# Designing a minibinder against a TrfB-related DNA-binding protein

The target is a TrfB-related DNA-binding protein from Burkholderia, possibly just one domain of it.

Target sequence: MTIREINGEATITDAEFKAATERQKTKLGPTSIAAAYSVVVNGERPADVARAMGVSRQLVHRAAKQVRALHLEDKAYPPDWVEARVVAPADMLDRFRDQVERMRRKAMKLIGSE

Starting binder, 64 residues: GKRTHPFDLTPDVAGEATYEVVDGELEIDLEVYNDNPELSSADALAIAEARAPDIEDWIRRQLQ

Folding the sequences together gives this model.
């Protein structure tokens, strides 16, 4: 079993959210859209959103994850990747960005060759 | 194929397990989400590690 923490996930803009959800509105109900918006755009914690809306934390988490996946696809990234904010020395970030771009190209070629 | 199941580890720490049998071997990936700002990453991972045997047992029962 591999265990890892997902943290530091980036928020997206209102415009990016609308673009990501436009094609998928029939698959996400109004409750799921509202829950996802609170997490993904406003940066609210899933537990807090669930409490405020009177829904399960699991509903909030799944809705947010689904929108993040659609947003990543809009940016030509694998939908199971994580967009996160990181602070690090500039030269470390430059090397990391180069590696990420190589991995993205490889991963997107495999998805496209299905 | 791959299956995904959520686990409430504590009120502020959630897990999401993705599992699949590949070549007769069970592969499990557990993602951990920590909603408690006062809980360190090390402590959140320790919570998940403590629950890992029970999560694996549950998964194996689903595959029977």
């Amino acid at each position: 079993m591999t265990i890892r923490e997902i943290n530091g996930e980036a928020t997206i803009t209102d415009a990016e959210f609308k673009a990501a959800t436009e094609r998928q509105k029939t698959k996400l109900g109004p409750t799921s859209i509202a829950a996802a918006y609170s997490v993904v755009v406003n940066g609210e914690r899933p537990a807090d959103v669930a409490r405020a809306m009177g829904v399960s934390r699991q509903l909030v988490h799944r809705a947010a994850k689904q929108v993040r996946a659609l947003h990543l696809e809009d940016k030509a990234y694998p939908p199971d990747w994580v967009e996160a904010r990181v602070v690090a020395p500039a030269d470390m970030l430059d090397r990391f960005r180069d590696q990420v771009e190589r991995m993205r190209r490889k991963a997107m070629k495999l998805i496209g060759s299905e | 194929g791959k299956r995904t199941h959520p686990f409430d580890l504590t009120p502020d720490v959630a897990g999401e397990a993705t599992y699949e049998v590949v070549d007769g071997e069970l592969e499990i990936d557990l993602e951990v989400y920590n909603d408690n700002p006062e809980l360190s990453s090390a402590d959140a991972l320790a919570i998940a590690e403590a629950r890992a045997p029970d999560i694996e047992d549950w998964i194996r029962r689903q595959l029977q």

At the site, the binder's third strand pairs with the target's N-terminal segment through backbone hydrogen bonds to Thr2, Arg4 and Ile6, and the binder's helix rests against the same segment. Nearby, the binder's sheet and a loop meet a positively charged target surface that includes Arg45, Arg57, Gln58, His61 and Lys65.

Nothing here is measured: all structures and binding effects are computational predictions. Each candidate carries one or more replacements in the binder and is compared with the current lead, initially the starting design.

## 1. Pro6Leu

Pro6, in the binder's first strand, packs against the target's Gln58. The prediction flags Pro6Leu as probably tighter than the current lead, and it is carried forward.

Leu6 keeps Gln58 and also reaches the target's His61, while binder Glu16 and Asp35 gain contacts. The longer hydrophobic side chain probably covers more of the target helix, and leucine generally suits a strand better than proline.

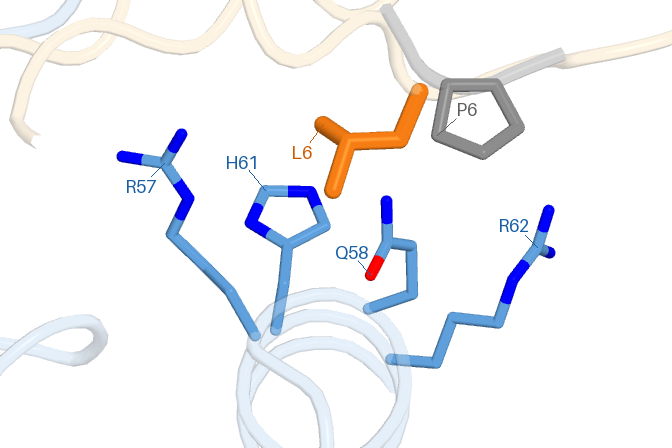
Pro6Leu near target Arg57, Gln58, His61 and Arg62, with the old side chain gray, the new one orange and target residues blue. Throughout, dashed lines are the polar contacts of just the one model drawn; the description keeps to bonds found in a majority of the models.

## 2. Glu49Gln

Glu49, on the binder's helix, lies against target Ile3. Built from the current lead, the Glu49Gln variant is predicted to be neither stronger nor weaker, so the lead stands.

Gln49 only grazes Ile3. Neither the charge nor this contact appears to contribute much.

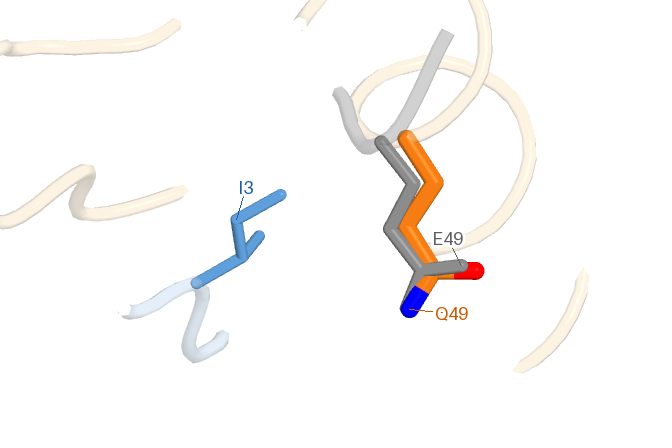
Glu49Gln beside target Ile3.

## 3. Glu31Arg, Ala44Val and Leu45Ile

Glu31, in the binder's third strand, touches target Ile6 and forms a salt bridge with Lys65. On the binder's helix, Ala44 has no steady partner and Leu45 meets target Arg4 and Glu5. This variant is predicted to bind more avidly than the current lead, and all three replacements are kept.

Arg31 retains Ile6 and trades the salt bridge for a hydrogen bond to the backbone of target Asp80. Val44 now packs on Glu5, and Ile45 keeps leucine's contacts. Extra packing and arginine's reach may both help, but their shares cannot be separated.

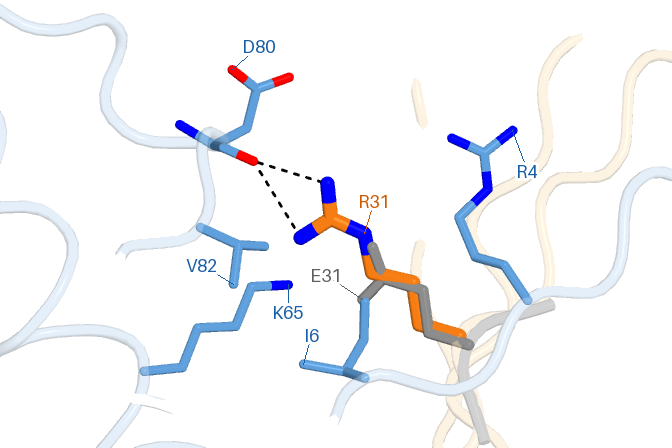
Glu31Arg among target Arg4, Ile6, Lys65, Asp80 and Val82.

## 4. Glu16Asp, Asp35Phe and Glu49Asp

Glu16, in the binder's second strand, hydrogen-bonds to target His61, forms a salt bridge with Lys65 and packs on both. Loop residue Asp35 rests on target Arg45 and Ala47 and bonds to the backbone of Ala47, while Glu49 by now only brushes Ile3. In the model, the combination seems to diminish affinity greatly, and it is dropped.

Asp16 keeps the polar links but loses packing on Lys65, and Asp49 remains marginal. Phe35 touches Arg45 and Pro46, but its ring cannot replace the hydrogen bond to Ala47. That loss is a plausible cause, though it is not isolated.

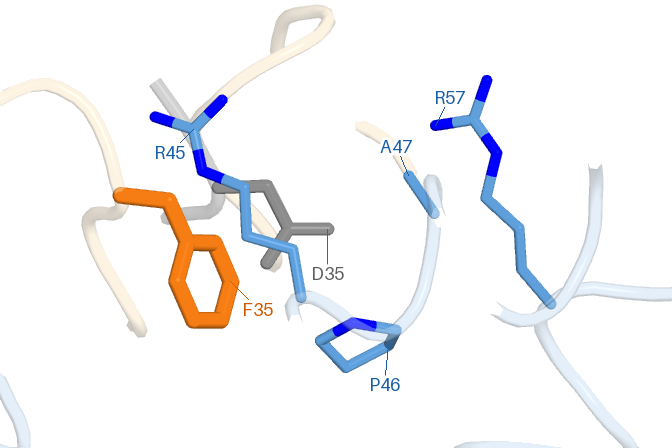
Asp35Phe near target Arg45, Pro46, Ala47 and Arg57.

## 5. Val44Gln

Val44, on the binder's helix, packs against target Glu5. Val44Gln is flagged as probably far looser than the current lead, so valine stays.

Gln44 still touches Glu5, so the contacts do not explain the drop. A compact nonpolar group may fit here better than a flexible amide, which is costly to shield from water.

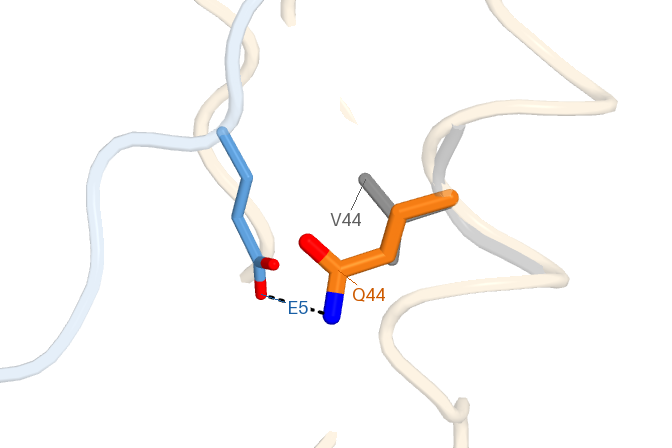
Val44Gln beside target Glu5.

## 6. Lys2Glu, Pro11Glu and Arg31Glu

Binder Lys2 has no lasting target contact, loop residue Pro11 bonds through its backbone to target Arg57, and Arg31 touches target Ile6 and Asp80. Toward the target, this variant is predicted to be the weaker binder, and the current lead remains.

Glu2 finds no partner, and Glu11 hardly meets Arg57. Glu31 recovers the Lys65 salt bridge but gives up Asp80. The lost hydrogen bonds may outweigh any benefit of adding negative charge against a basic surface.

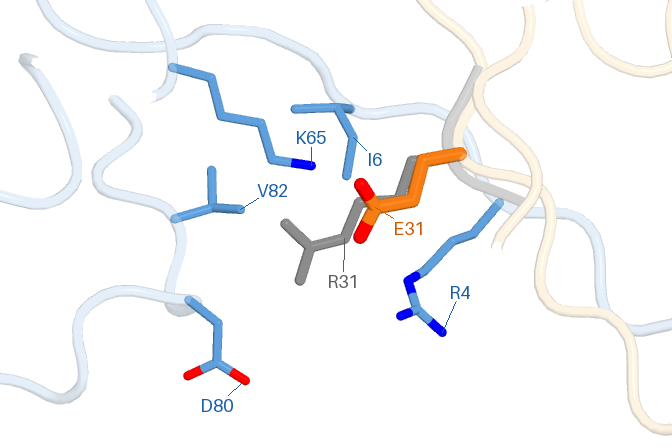
Arg31Glu among target Arg4, Ile6, Lys65, Asp80 and Val82.

## 7. Val32Lys, Tyr33Val and Asp35Tyr

In the binder's third strand, Val32 pairs with the backbone of target Arg4 and Ile6 and packs on Arg4, while Tyr33 contacts Ile6 and His61. Asp35 holds target Arg45 and Ala47. The variant is expected to bind far less avidly than the current lead and is set aside.

No reliable binding pose emerges, so explanations are tentative. The replacements put a positive charge near Arg4, remove a ring that spans two target residues, and take away the carboxylate beside Ala47.

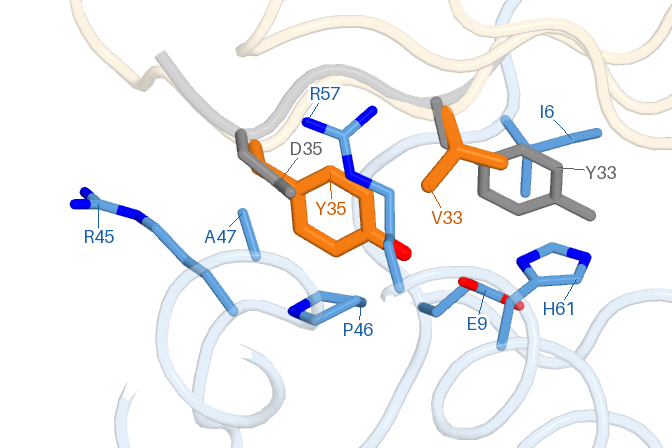
Asp35Tyr and Tyr33Val laid onto the earlier design's pose, near target Ile6, Arg45, Ala47, Arg57 and His61.

## 8. Val32Glu, Pro37Leu and Glu49Pro

Binder Val32 sits in the strand pairing, loop residue Pro37 leans on target Arg45, and Glu49 skims Ile3. These replacements seem to diminish predicted affinity sharply, and none is kept.

The model cannot place this binder with confidence. Proline may disrupt the helix, and glutamate favors a strand less than valine does, so the binder's own fold could be suffering.

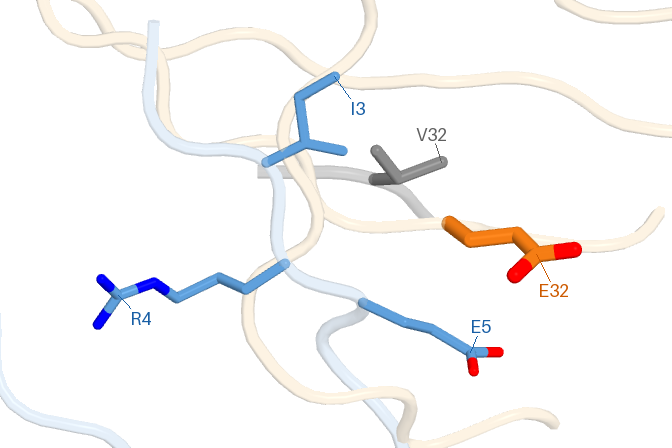
Val32Glu laid onto the earlier design's pose, beside target Ile3, Arg4 and Glu5.

## 9. Thr10Glu

Thr10, in the binder's first strand, makes only slight contact with target Arg57. Thr10Glu comes out of the prediction as probably indistinguishable from the current lead, which is retained.

Glu10 is equally peripheral. Binder Asp12 gains a salt bridge with target Arg51, without evident benefit, perhaps because exposed charge pairs compete with water.

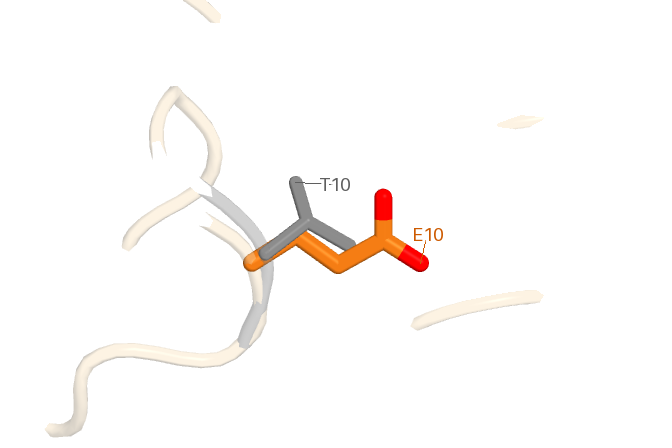
Thr10Glu, with no target residue close enough to be drawn.

## 10. Leu30Ile, Val32Ala and Glu49Met

Binder Leu30 packs on target Met1 and Ile3 and pairs with the backbone of Thr2 and Arg4. Val32 continues that pairing and touches Arg4, while Glu49 grazes Ile3. Relative to the current lead, this variant is modelled as the weaker binder and is not adopted.

Ile30 preserves leucine's contacts and Met49 packs on Ile3. Ala32 keeps its backbone bonds but no longer packs on Arg4. Around target Met1, binder Ile55 loses contact and Glu56 gains it. Intact strand pairing appears insufficient when the packing around it changes.

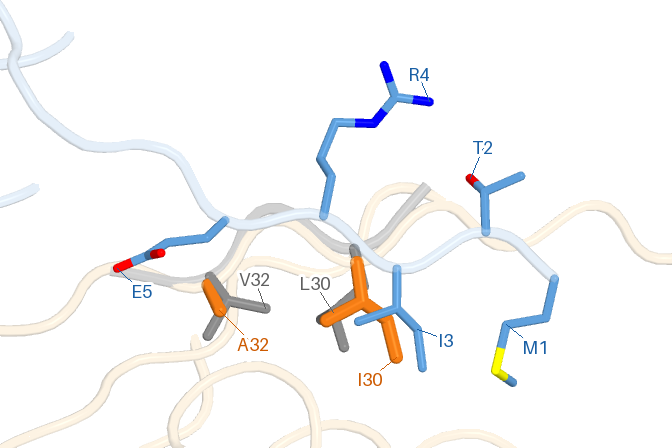
Leu30Ile and Val32Ala along target Met1 through Glu5.

## 11. Thr4Val, Glu16Arg and Asp35Met

Thr4, in the binder's first strand, lightly touches target Lys65. Glu16 engages His61 and Lys65, and Asp35 engages Arg45 and Ala47. By prediction, the variant binds far less avidly than the current lead, so it is discarded.

There is no dependable pose to inspect. Arg16 would face Lys65 with a like charge, and Met35 lacks aspartate's hydrogen-bonding oxygens. Either could be costly.

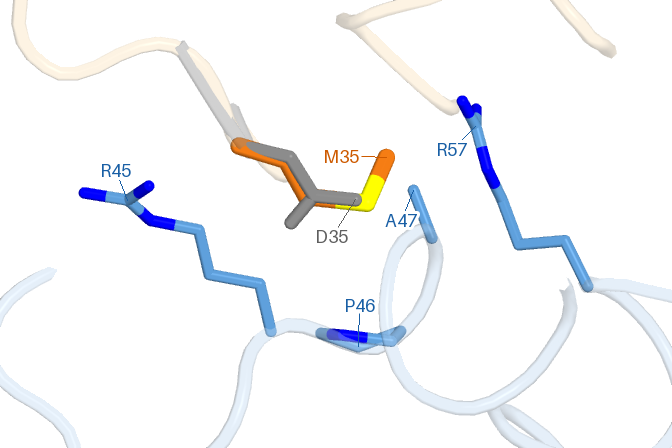
Asp35Met laid onto the earlier design's pose, near target Arg45, Pro46, Ala47 and Arg57.

## 12. Asp8Asn, Val32Asn and Ala48Phe

Asp8, in the binder's first strand, forms a salt bridge with target Arg57. Val32 pairs with the target strand, and helix residue Ala48 just reaches Ile3. The trio seems to cut computed affinity severely, leaving the lead unchanged.

The binding arrangement is too uncertain to assign contacts. Possible causes include the neutralized charge at position 8, asparagine's poor strand preference and crowding by phenylalanine.

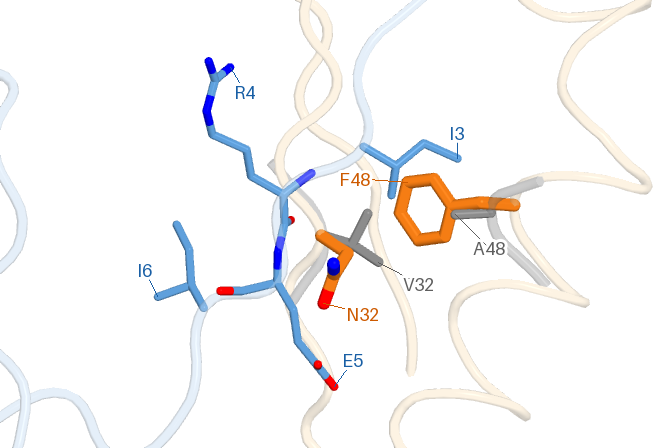
Val32Asn and Ala48Phe near target Ile3, Arg4, Glu5 and Ile6.

## 13. Asp8Pro, Arg31Lys and Ser41Gly

Binder Asp8 pairs with the charge of target Arg57, Arg31 contacts Ile6 and Asp80, and helix residue Ser41 hydrogen-bonds to target Glu5. The prediction marks this set as probably much looser than the current lead, and it goes no further.

The binder shifts position. Pro8 has no steady partner, Gly41 loses the Glu5 bond, and Lys31 rests on Glu5. Binder Val32 now pairs with the backbone of Glu5, and Leu6 leaves Gln58 and His61. Losing several polar anchors may let the strands slip out of register.

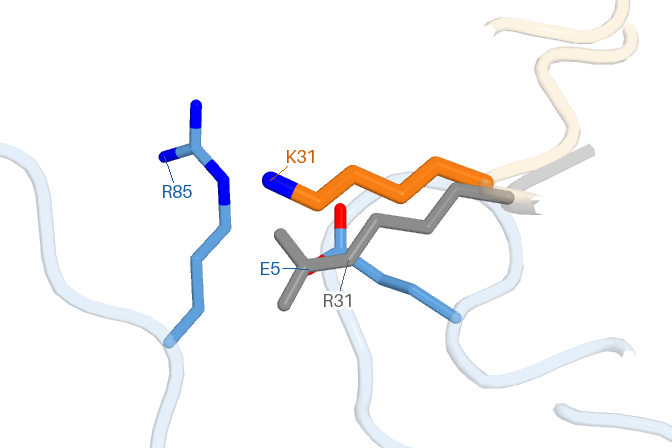
Arg31Lys near target Glu5 and Arg85, with the old binder laid onto the new pose.

## 14. Asp12Glu

Asp12, in a binder loop, has only a glancing contact with target Arg57. The Asp12Glu variant is computed to be neither stronger nor weaker than the current lead and is not kept.

Glu12 makes a backbone hydrogen bond to Arg57, and binder Asp35 adds a contact with Pro46. With the charge conserved and the new bond made by backbone, the longer side chain probably adds little.

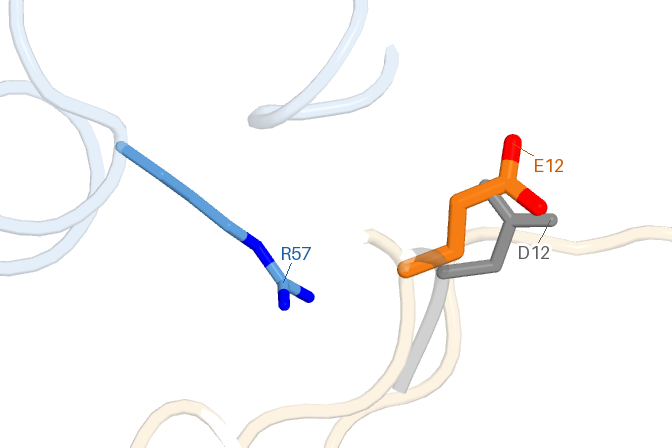
Asp12Glu beside target Arg57.

## 15. Pro11Glu, Glu16Thr and Arg31Tyr

Binder Pro11 bonds to target Arg57, Glu16 to His61 and Lys65, and Arg31 to Asp80. The variant is predicted to bind much less avidly than the current lead, which stays.

No convincing pose is found. Threonine cannot form the Lys65 salt bridge, and the other replacements may disturb the links to Arg57 and Asp80, but no single cause can be identified.

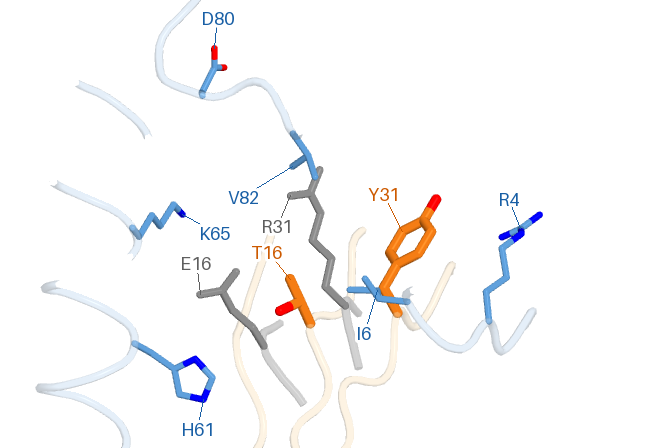
Arg31Tyr and Glu16Thr near target Arg4, Ile6, His61, Lys65, Asp80 and Val82.

## 16. Ala14Tyr

Ala14, in the binder's second strand, rests against target Arg57. Ala14Tyr seems to leave predicted affinity intact, and the current lead is retained.

Tyr14 reaches both Arg57 and His61, but binder Glu16 stops packing on His61 and Asp35 stops packing on Arg45. The ring's gains may be offset by these losses.

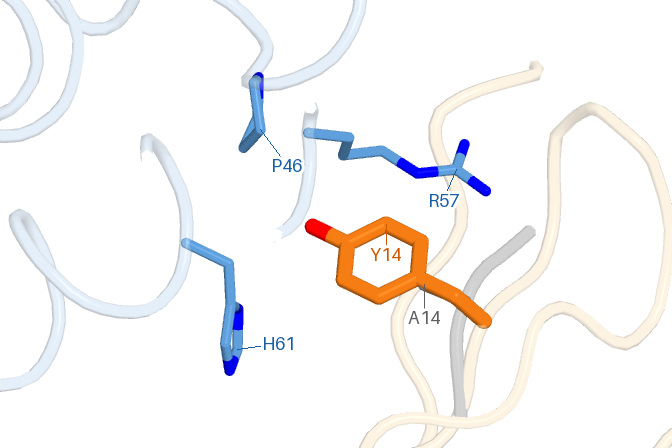
Ala14Tyr among target Pro46, Arg57 and His61.

## 17. Ala14Leu

The same binder alanine, next to target Arg57, now becomes leucine. The model flags Ala14Leu as probably tighter than the current lead, and it is carried forward.

Leu14 packs on target His61, and as with tyrosine, Glu16 gives up its packing there. This time, however, binder Leu6 gains Arg62, Asp8 hydrogen-bonds to Gln58, and the Asp12 backbone bonds to Arg57. Leucine may fill the space while letting its neighbors settle more closely than the larger ring allows.

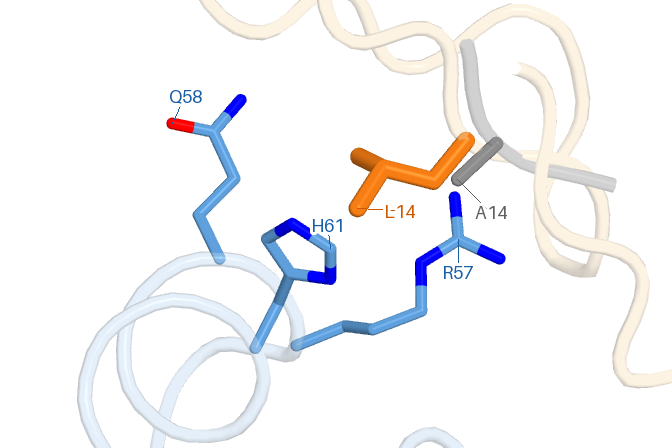
Ala14Leu near target Arg57, Gln58 and His61.

## 18. Leu14Ala, Val32Ala and Ile45Val

Binder Leu14 covers target His61, Val32 pairs with the backbone of Arg4 and Ile6, and Ile45 packs on Arg4. Built from the current lead, this variant is predicted to be by far the weaker binder and is set aside.

Ala32 keeps the backbone bonds, but Ala14 only grazes Arg57 and Val45 only grazes Glu5. Despite some new contacts elsewhere, target Arg62 and Met1 lose packing. Reversing Ala14Leu probably explains part of the drop, and shrinking two more side chains may add to it.

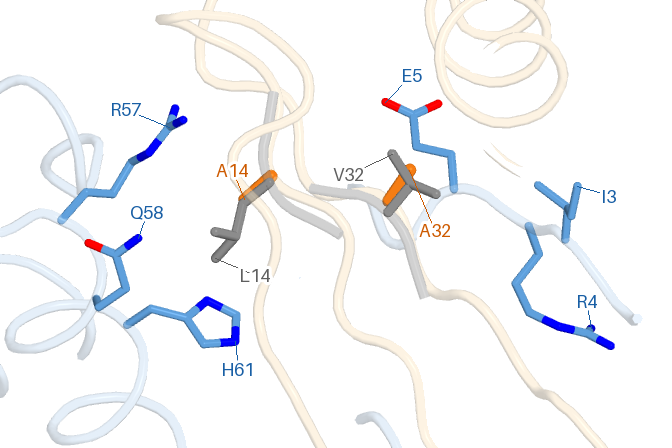
Val32Ala and Leu14Ala near target Ile3, Arg4, Glu5, Arg57, Gln58 and His61.

## What the predictions favor against this target

The best design is candidate 17, carrying Pro6Leu, Ala14Leu, Glu31Arg, Ala44Val and Leu45Ile. It has a confidently modelled interface and is predicted to bind far better than the starting design.

Final sequence: GKRTHLFDLTPDVLGEATYEVVDGELEIDLRVYNDNPELSSADVIAIAEARAPDIEDWIRRQLQ

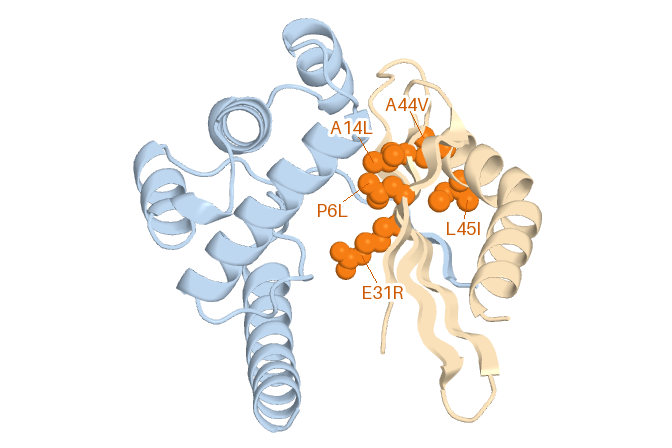
The whole final complex, with the target pale blue, the binder pale orange and side chains that differ from the start as orange spheres.

The predictions favor a binder strand paired in register with the target's N-terminal segment through Ile28, Leu30 and Val32, with nonpolar packing around it. Binder Val44 and Ile45 cover target Glu5 and Arg4, while Ala52 and Ile55 meet Met1. Against the target helix, leucines at binder positions 6 and 14 each help on their own, joining Tyr33 around His61.

The favored polar anchors are binder Asp8 for target Arg57 and Gln58, Glu16 for His61 and Lys65, Arg31 for the Asp80 backbone, Asp35 for the Ala47 backbone and Ser41 for Glu5. The binder backbone from positions 10 to 13 also holds Arg57. These side chains change only in combinations, so their individual importance is inferred.

The predictions disfavor glutamine at binder position 44 and, less certainly, small or polar residues at 32 and the loss of the acids at 8, 16 and 35. Glutamate at 10 or 12, tyrosine at 14 and glutamine at 49 bring no predicted gain. Overall, they favor moderately sized hydrophobic side chains that fill gaps while leaving the strand pairing and polar anchors in place.